Varying a minibinder against an IrrE N-terminal-like domain

The target is an IrrE N-terminal-like domain-containing protein from Microbacteriaceae.

Target sequence: MKDLIHIAASLGLRIHASHLPAGILGMFSSAEGRIYFDLHLTPHERRSVIAHELGHAYYGHDCDHGESSAQERQADAYAAALLVDPYDYAELERISADAHYIAEELGVTEDVVYAFRAHCLKQYGRRTYSGRVRIS

Starting minibinder: EEALLNALMDFARQNRPVSEKELKEVRELMEKYGKEDQIPQVVAFLKSGDKALQRAAIATIFIILDEAEN

The two are predicted to dock like this:
Amino acid sequence: MKDLIHIAASLGLRIHASHLPAGILGMFSSAEGRIYFDLHLTPHERRSVIAHELGHAYYGHDCDHGESSAQERQADAYAAALLVDPYDYAELERISADAHYIAEELGVTEDVVYAFRAHCLKQYGRRTYSGRVRIS
Amino acid sequence: EEALLNALMDFARQNRPVSEKELKEVRELMEKYGKEDQIPQVVAFLKSGDKALQRAAIATIFIILDEAEN
Repeated sequence: MKDLIHIAASLGLRIHASHLPAGILGMFSSAEGRIYFDLHLTPHERRSVIAHELGHAYYGHDCDHGESSAQERQADAYAAALLVDPYDYAELERISADAHYIAEELGVTEDVVYAFRAHCLKQYGRRTYSGRVRIS
Repeated sequence: EEALLNALMDFARQNRPVSEKELKEVRELMEKYGKEDQIPQVVAFLKSGDKALQRAAIATIFIILDEAEN
């Protein structure tokens, strides 16, 4: 949590806890330079949601008019790249490939684990588990 | 480019300053993909000695490479 606040601040962004509309866990406002997260999130959810919104901020998404599925995939990929160390992931996967297990050990949501598998494993494949390691 | 990303991940796990070779390669990669305006921030983060900022810089490099693949 402190790491994400520090990253946001270094990017000129502020993070705020808020009561968000039902079904909305986080928001990024480019006009305000602010990230909002829902007050009732668990620690793992909060960490994951803030990283996702940092992804929107990085890509310069204008979330005021809704978000496309492509923009959501970009933000998910950013959150996974930020929150998941591929070497830690590989060690955990050797114990169990269960996404819930890995998510709990990494302090993220299962959605972050799924995004890591979808977007990040091939980028890191030379050093990750399951035959993805080719050259160290 | 994969080698650079892997080298940066190894750097981030170590207690050492980022190398000038790594910085040179980061600048070249970012210039290749038209991200020149972000170079000062990424370089500053990598040089910061702060693990959180270093991870954010590496996430930026990952995103550049992910976009290049589609």

Every structure and binding outcome here is a computed prediction, not a measurement.

The first trial makes the mutation I64T in the binder's fourth helix, where Ile64 only grazes the target's Tyr58. This binder is predicted to bind about as strongly as the starting design, which remains the running best. Thr64 grazes the same tyrosine, so the position probably makes too little contact for a smaller, more polar side chain to matter.

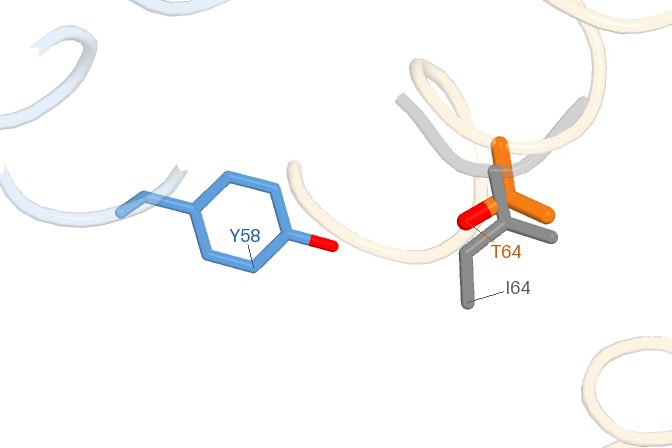
I64T beside target Tyr58, with the old side chain in gray, the new one in orange and target residues in blue. Dashes in these pictures mark polar contacts in a single prediction; the text goes by what most predictions agree on, which may be fewer bonds.

E67W, in the same helix, replaces a glutamate that rests against the target's Tyr59. Adding it should make binding little different, and it is set aside. The tryptophan lies against target Gln74 instead, apparently trading one contact for another of similar worth.

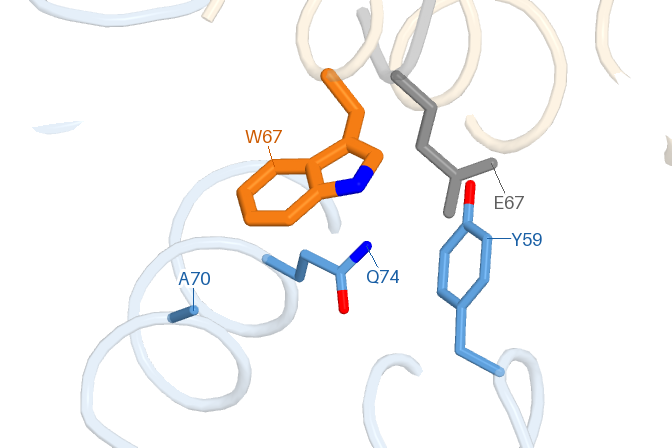
E67W with target Tyr59, Ala70 and Gln74.

R13M changes the binder's first helix, where Arg13 forms salt bridges with the target's Asp85 and Asp88 and leans on Tyr87. Judged against the running best, it confers greatly diminished predicted binding and is dropped. The variant cannot be placed reliably on the target. Methionine is long but uncharged, so the likely cost is the lost pairing with the aspartates.

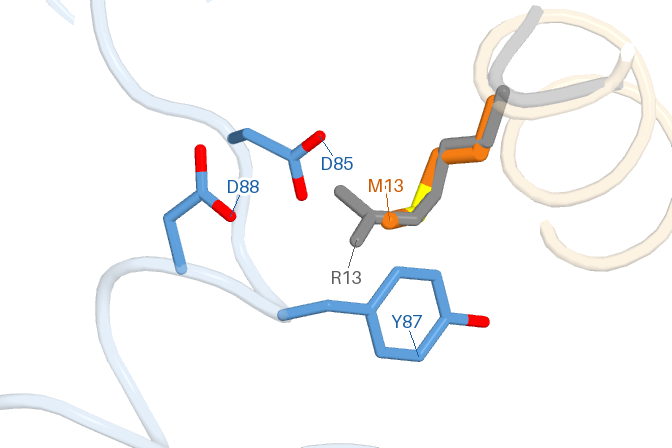
R13M laid onto the earlier design's pose, with target Asp85, Tyr87 and Asp88.

A56H puts a ring in the fourth helix in place of a methyl group that touches the target's Ile7. The variant is predicted to be affinity-enhancing and becomes the running best. His56 still meets target Ile7, reaches Leu11 and Tyr78, and hydrogen bonds to that tyrosine. Binder Arg55 also settles against target Leu82. Histidine seems to fill space that alanine left empty while giving the tyrosine a polar partner.

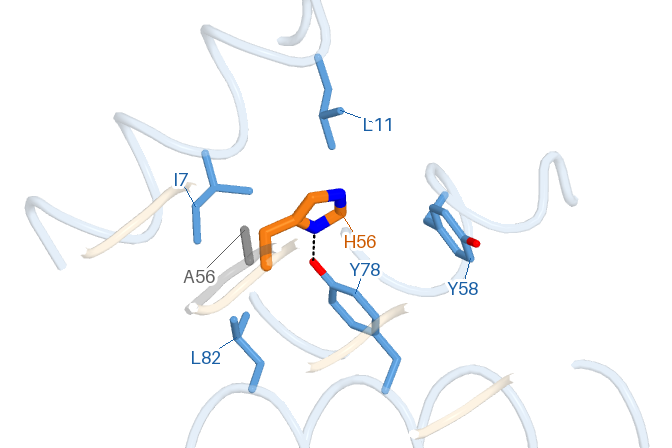
A56H among target Ile7, Leu11, Tyr58, Tyr78 and Leu82.

E2D shortens an acidic side chain in the first helix that skims the target from Gln123 to Arg126. This binder is expected to bind about as strongly as the running best, so Glu2 stays. Asp2 contacts the target's Arg127 and forms a salt bridge with it. Near the end of the chain, that pair may gain little over interacting with water.

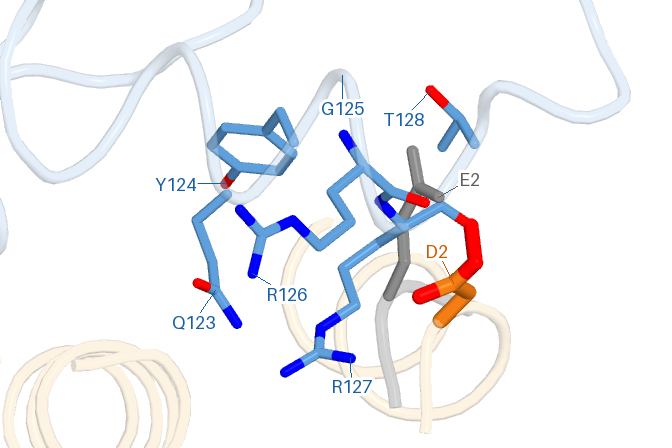
E2D beside the target stretch from Gln123 to Thr128.

D50L alters a binder loop, where Asp50 hydrogen bonds to the target's His6. It should make binding much weaker, and it is discarded. No dependable model of the complex emerges. A leucine side chain cannot make that hydrogen bond, and the aspartate may also help shape the loop leading into the fourth helix.

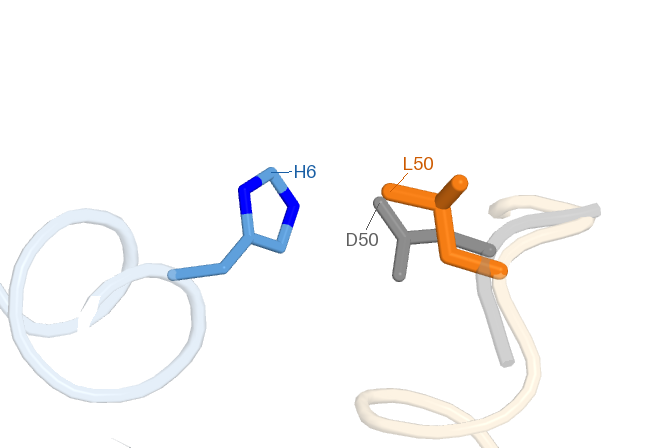
D50L with target His6.

L65V shortens a fourth-helix leucine that only brushes the target's Gln123. Against the running best, it confers diminished binding in the prediction, so Leu65 stays. Valine brushes the same residue, and the contacts do not explain the loss. Its lower preference for helices is one possible cause.

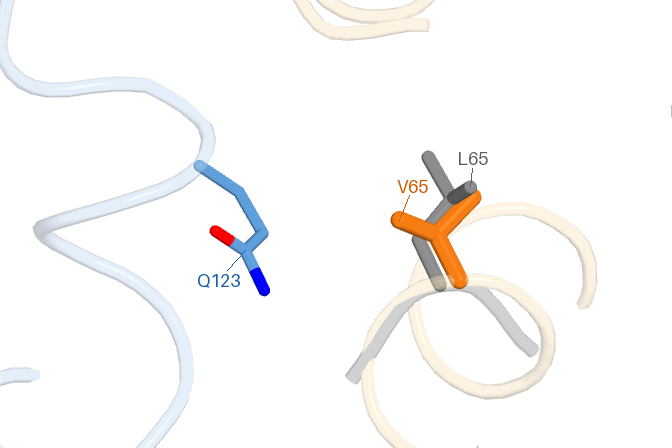
L65V beside target Gln123.

I63V trims one carbon from a fourth-helix residue nestled among the target's Tyr58, Tyr59, Ala77 and Tyr78. This variant is computed to enhance affinity and is carried forward with A56H. Val63 gives up target Tyr58 but keeps the others. Binder His56 shifts from target Leu11 to Tyr58, while binder Glu67 loses its packing and hydrogen bond with target Tyr59. The smaller side chain may let the helix sit more comfortably among the tyrosines.

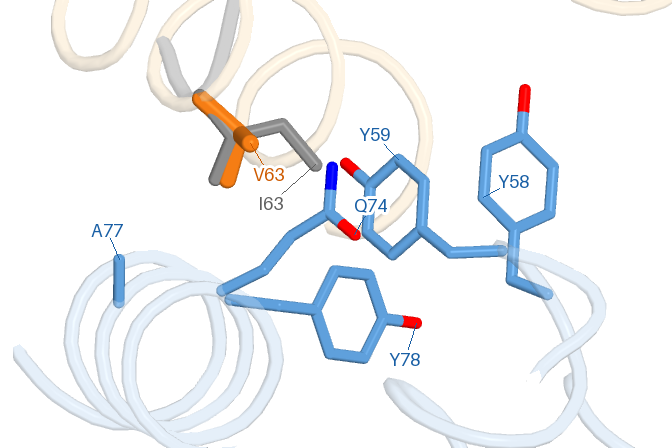
I63V among target Tyr58, Tyr59, Gln74, Ala77 and Tyr78.

N70D adds a negative charge at the binder's C-terminal residue, which lightly touches the target's Arg73. The modeled binder holds about as strongly as the running best, and the mutation is not kept. Asp70 has only glancing contact with target Lys122, probably too loose for the opposite charges to help.

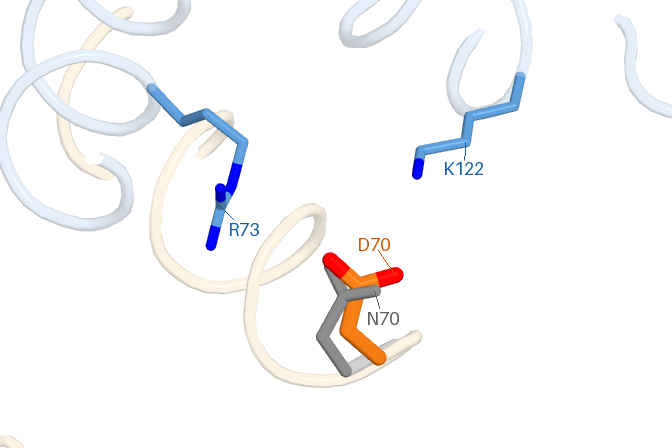
N70D with target Arg73 and Lys122.

D66F replaces a fourth-helix aspartate that forms a salt bridge with the target's Arg73 and both touches and hydrogen bonds to His119. It should leave binding much the same, so Asp66 remains. Phe66 lies against target Arg73, Ala77 and His119, suggesting that the ring's packing roughly repays the lost polar bonds.

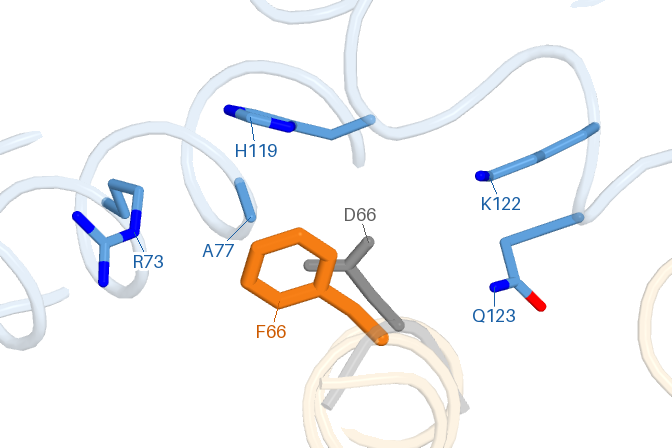
D66F with target Arg73, Ala77, His119, Lys122 and Gln123.

L53S falls near the start of the fourth helix, where Leu53 presses on the target's Ile7. Compared with the running best, it confers weaker predicted binding and is dropped. Ser53 just reaches target Ser10, and binder Phe45 gains contact with that residue too. Neither seems to make up for the lost hydrophobic contact with the isoleucine.

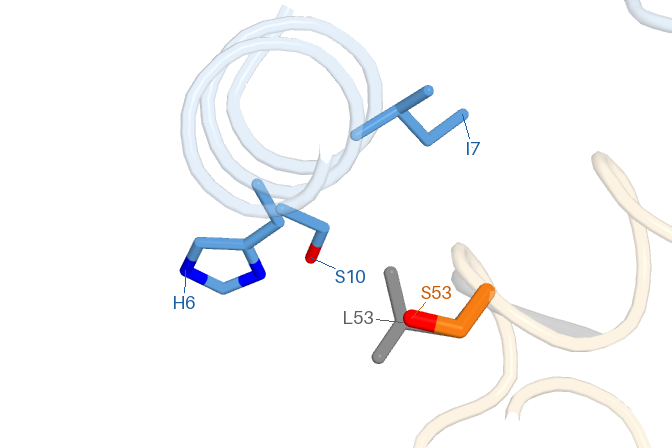
L53S near target His6, Ile7 and Ser10.

N6S shrinks a first-helix asparagine that has only faint contact with the target's Tyr87 and Tyr124. The variant is predicted to be affinity-preserving, and the running best is unchanged. Serine meets both tyrosines just as faintly, so there is probably little to gain or lose.

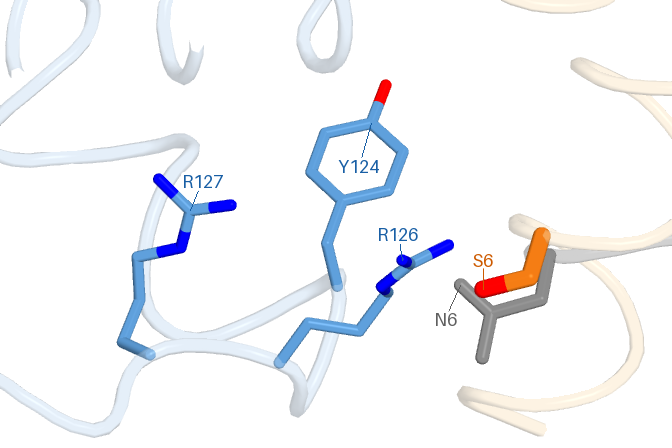
N6S near target Tyr124, Arg126 and Arg127.

N6Y puts a large ring in place of the same asparagine, at the fringe of target Tyr87 and Tyr124. This binder is computed to bind about as strongly as the running best, so Asn6 stays. Tyr6 rests on target Tyr124 and Arg127 and hydrogen bonds to the Tyr124 backbone, but binder Asp10 loses its hydrogen bond to target Tyr87. The changes may cancel, and the position appears to accept small and large residues alike.

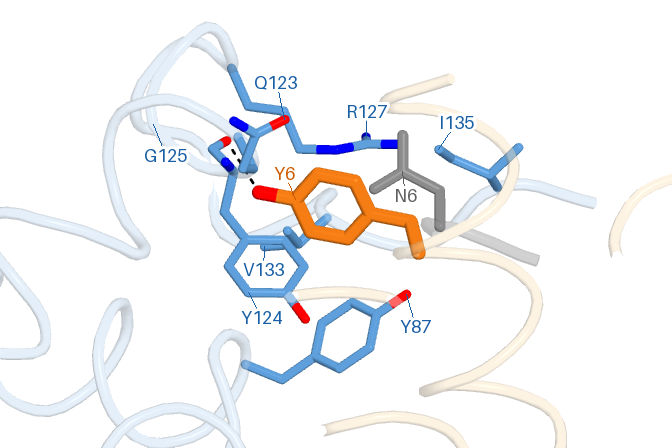
N6Y with nearby target residues including Tyr87, Tyr124 and Arg127.

A59R brings a long, charged side chain to the fourth helix, where Ala59 sits against the target's Tyr78, Ala81 and Leu82. Adding it should make binding far weaker, and it is rejected. The bound arrangement becomes uncertain. Most likely this snug, largely nonpolar site has neither room for arginine nor a way to satisfy its charge.

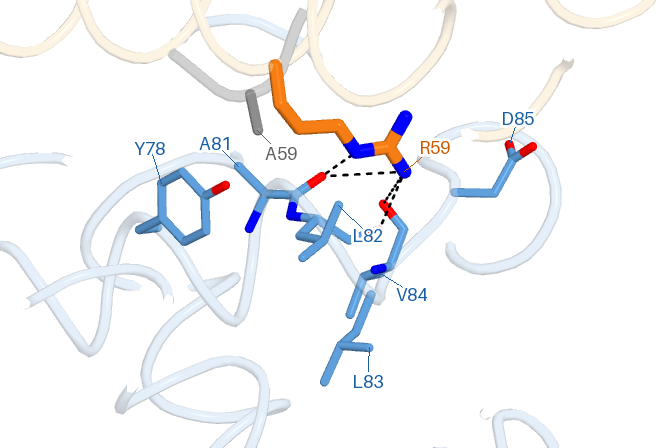
A59R with target Tyr78 and the stretch from Ala81 to Asp85.

F45H swaps rings in the binder's third helix, where Phe45 lies on the target's Leu11. Judged against the running best, it sharply diminishes predicted binding, so Phe45 stays. His45 merely skirts target Ser10, and binder Leu53, His56 and Val63 lose contact with target Ile7, Tyr58 and Ala77, respectively. His56 regains target Leu11 and binder Asn6 hydrogen bonds to the backbone of target Tyr124, but that is apparently not enough. The larger, nonpolar ring may brace this whole region.

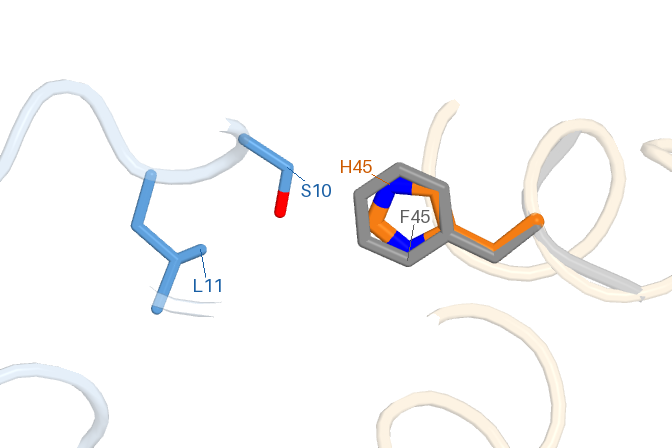
F45H beside target Ser10 and Leu11.

F62V removes a fourth-helix ring that contacts the target's Ala81, His119, Cys120, Gln123 and Tyr124. The variant is predicted to raise affinity and becomes the running best. Val62 keeps all of these but His119. Binder Arg55 gains a hydrogen bond to the backbone of target Val84, and binder Leu65 now rests on target Gln123. Less bulk here plausibly lets the rest of the helix draw closer.

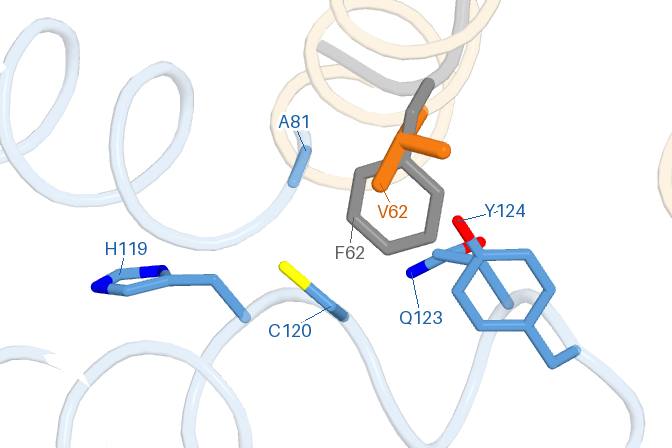
F62V among target Ala81, His119, Cys120, Gln123 and Tyr124.

S19P changes a binder loop serine that has no consistent contact with the target. This binder is expected to bind more strongly than the running best, and the mutation is kept. Pro19 makes no lasting contact either. Elsewhere, binder Glu2 meets target Tyr124 and binder Asn6 gains hydrogen bonding to target Tyr87, while binder Thr60 and Val62 part from target Tyr78 and Gln123, respectively. Proline may stiffen the loop and adjust the first helix, though the contacts do not settle the cause.

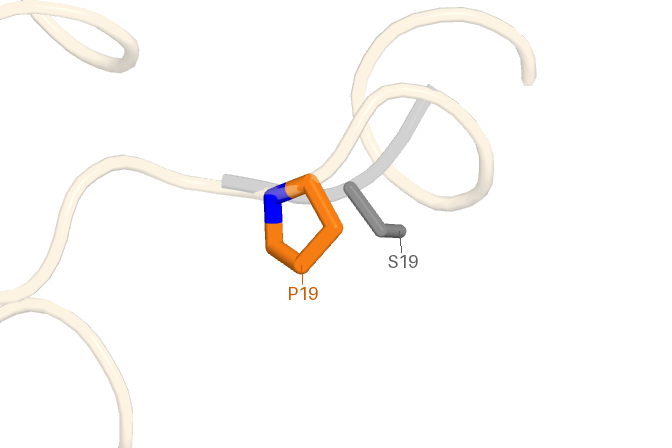
S19P, with no target residue close enough to draw.

L65T puts a polar group where the binder's Leu65 now rests on the target's Gln123. It should make little difference to binding and is not adopted. Thr65 hydrogen bonds to that glutamine, which binder Val62 and Asp66 now also touch, while binder Asn6 loses a backbone hydrogen bond to target Tyr87. The new bond may compensate for the shorter side chain as valine could not, although valine was tried in an earlier design.

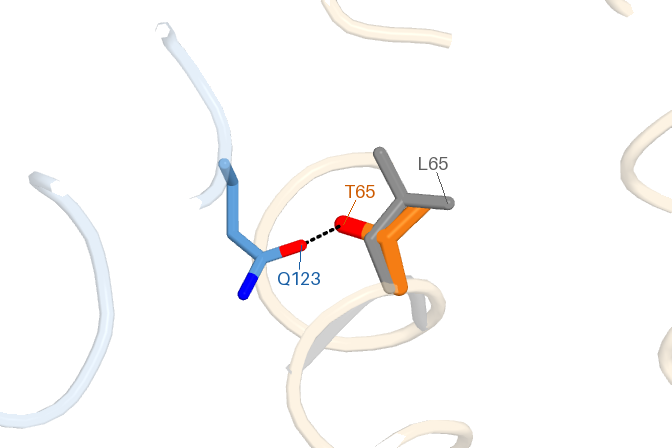
L65T beside target Gln123.

Q41R lengthens a third-helix residue that scarcely reaches the target's Leu11 and Tyr58. Set against the running best, it confers no clear change in predicted binding, so Gln41 stays. Arg41 lies along target Leu11, but a flexible, charged side chain probably gains little from that contact.

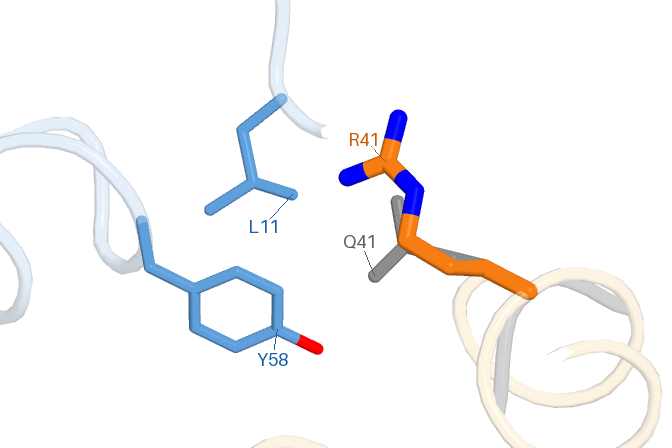
Q41R with target Leu11 and Tyr58.

The overall best design carries A56H, I63V, F62V and S19P, and its predicted binding is far stronger than that of the start.

Final sequence: EEALLNALMDFARQNRPVPEKELKEVRELMEKYGKEDQIPQVVAFLKSGDKALQRHAIATIVVILDEAEN

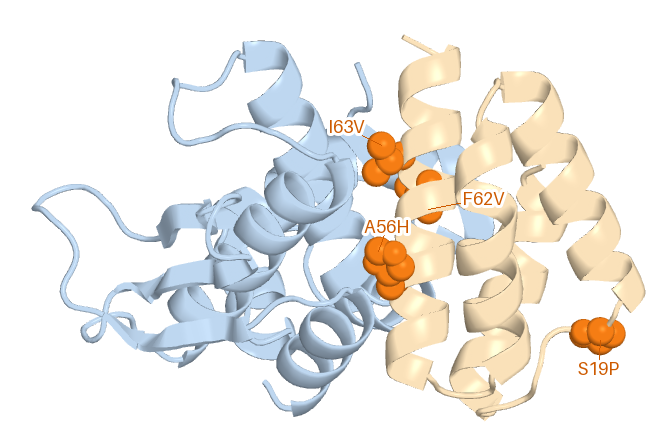
The final complex, with the target in pale blue, the binder in pale orange and side chains that differ from the start as orange spheres.

Against this target, the predictions favor a fourth helix whose side chains are sized to their sites. Binder position 56 benefits from histidine, which reaches the target's Ile7, Leu11 and Tyr58 and hydrogen bonds to Tyr78. Position 59 suits a small residue such as alanine. Compact valines do better than the bulkier originals at 62, facing target Ala81, Cys120 and Tyr124, and at 63, facing target Tyr59, Ala77 and Tyr78. Nearby, the target's Leu11 and Ile7 favor sizable hydrophobic partners, supplied by binder Phe45 and Leu53.

Polar anchors surround this core. The predictions favor keeping binder Arg13 against target Asp85 and Asp88, and binder Asp50 against target His6. Binder Arg55 also hydrogen bonds to the target backbone, though no trial tests its worth. Away from the interface, proline is favored at binder position 19.

The changes to avoid, by these predictions, are making binder positions 13 or 50 nonpolar, making 45 or 53 polar, crowding 59 with a long charged residue, and putting valine at 65. The mutations tried at 2, 6, 41, 64, 66, 67 and 70 leave predicted binding about the same, even when they add a contact.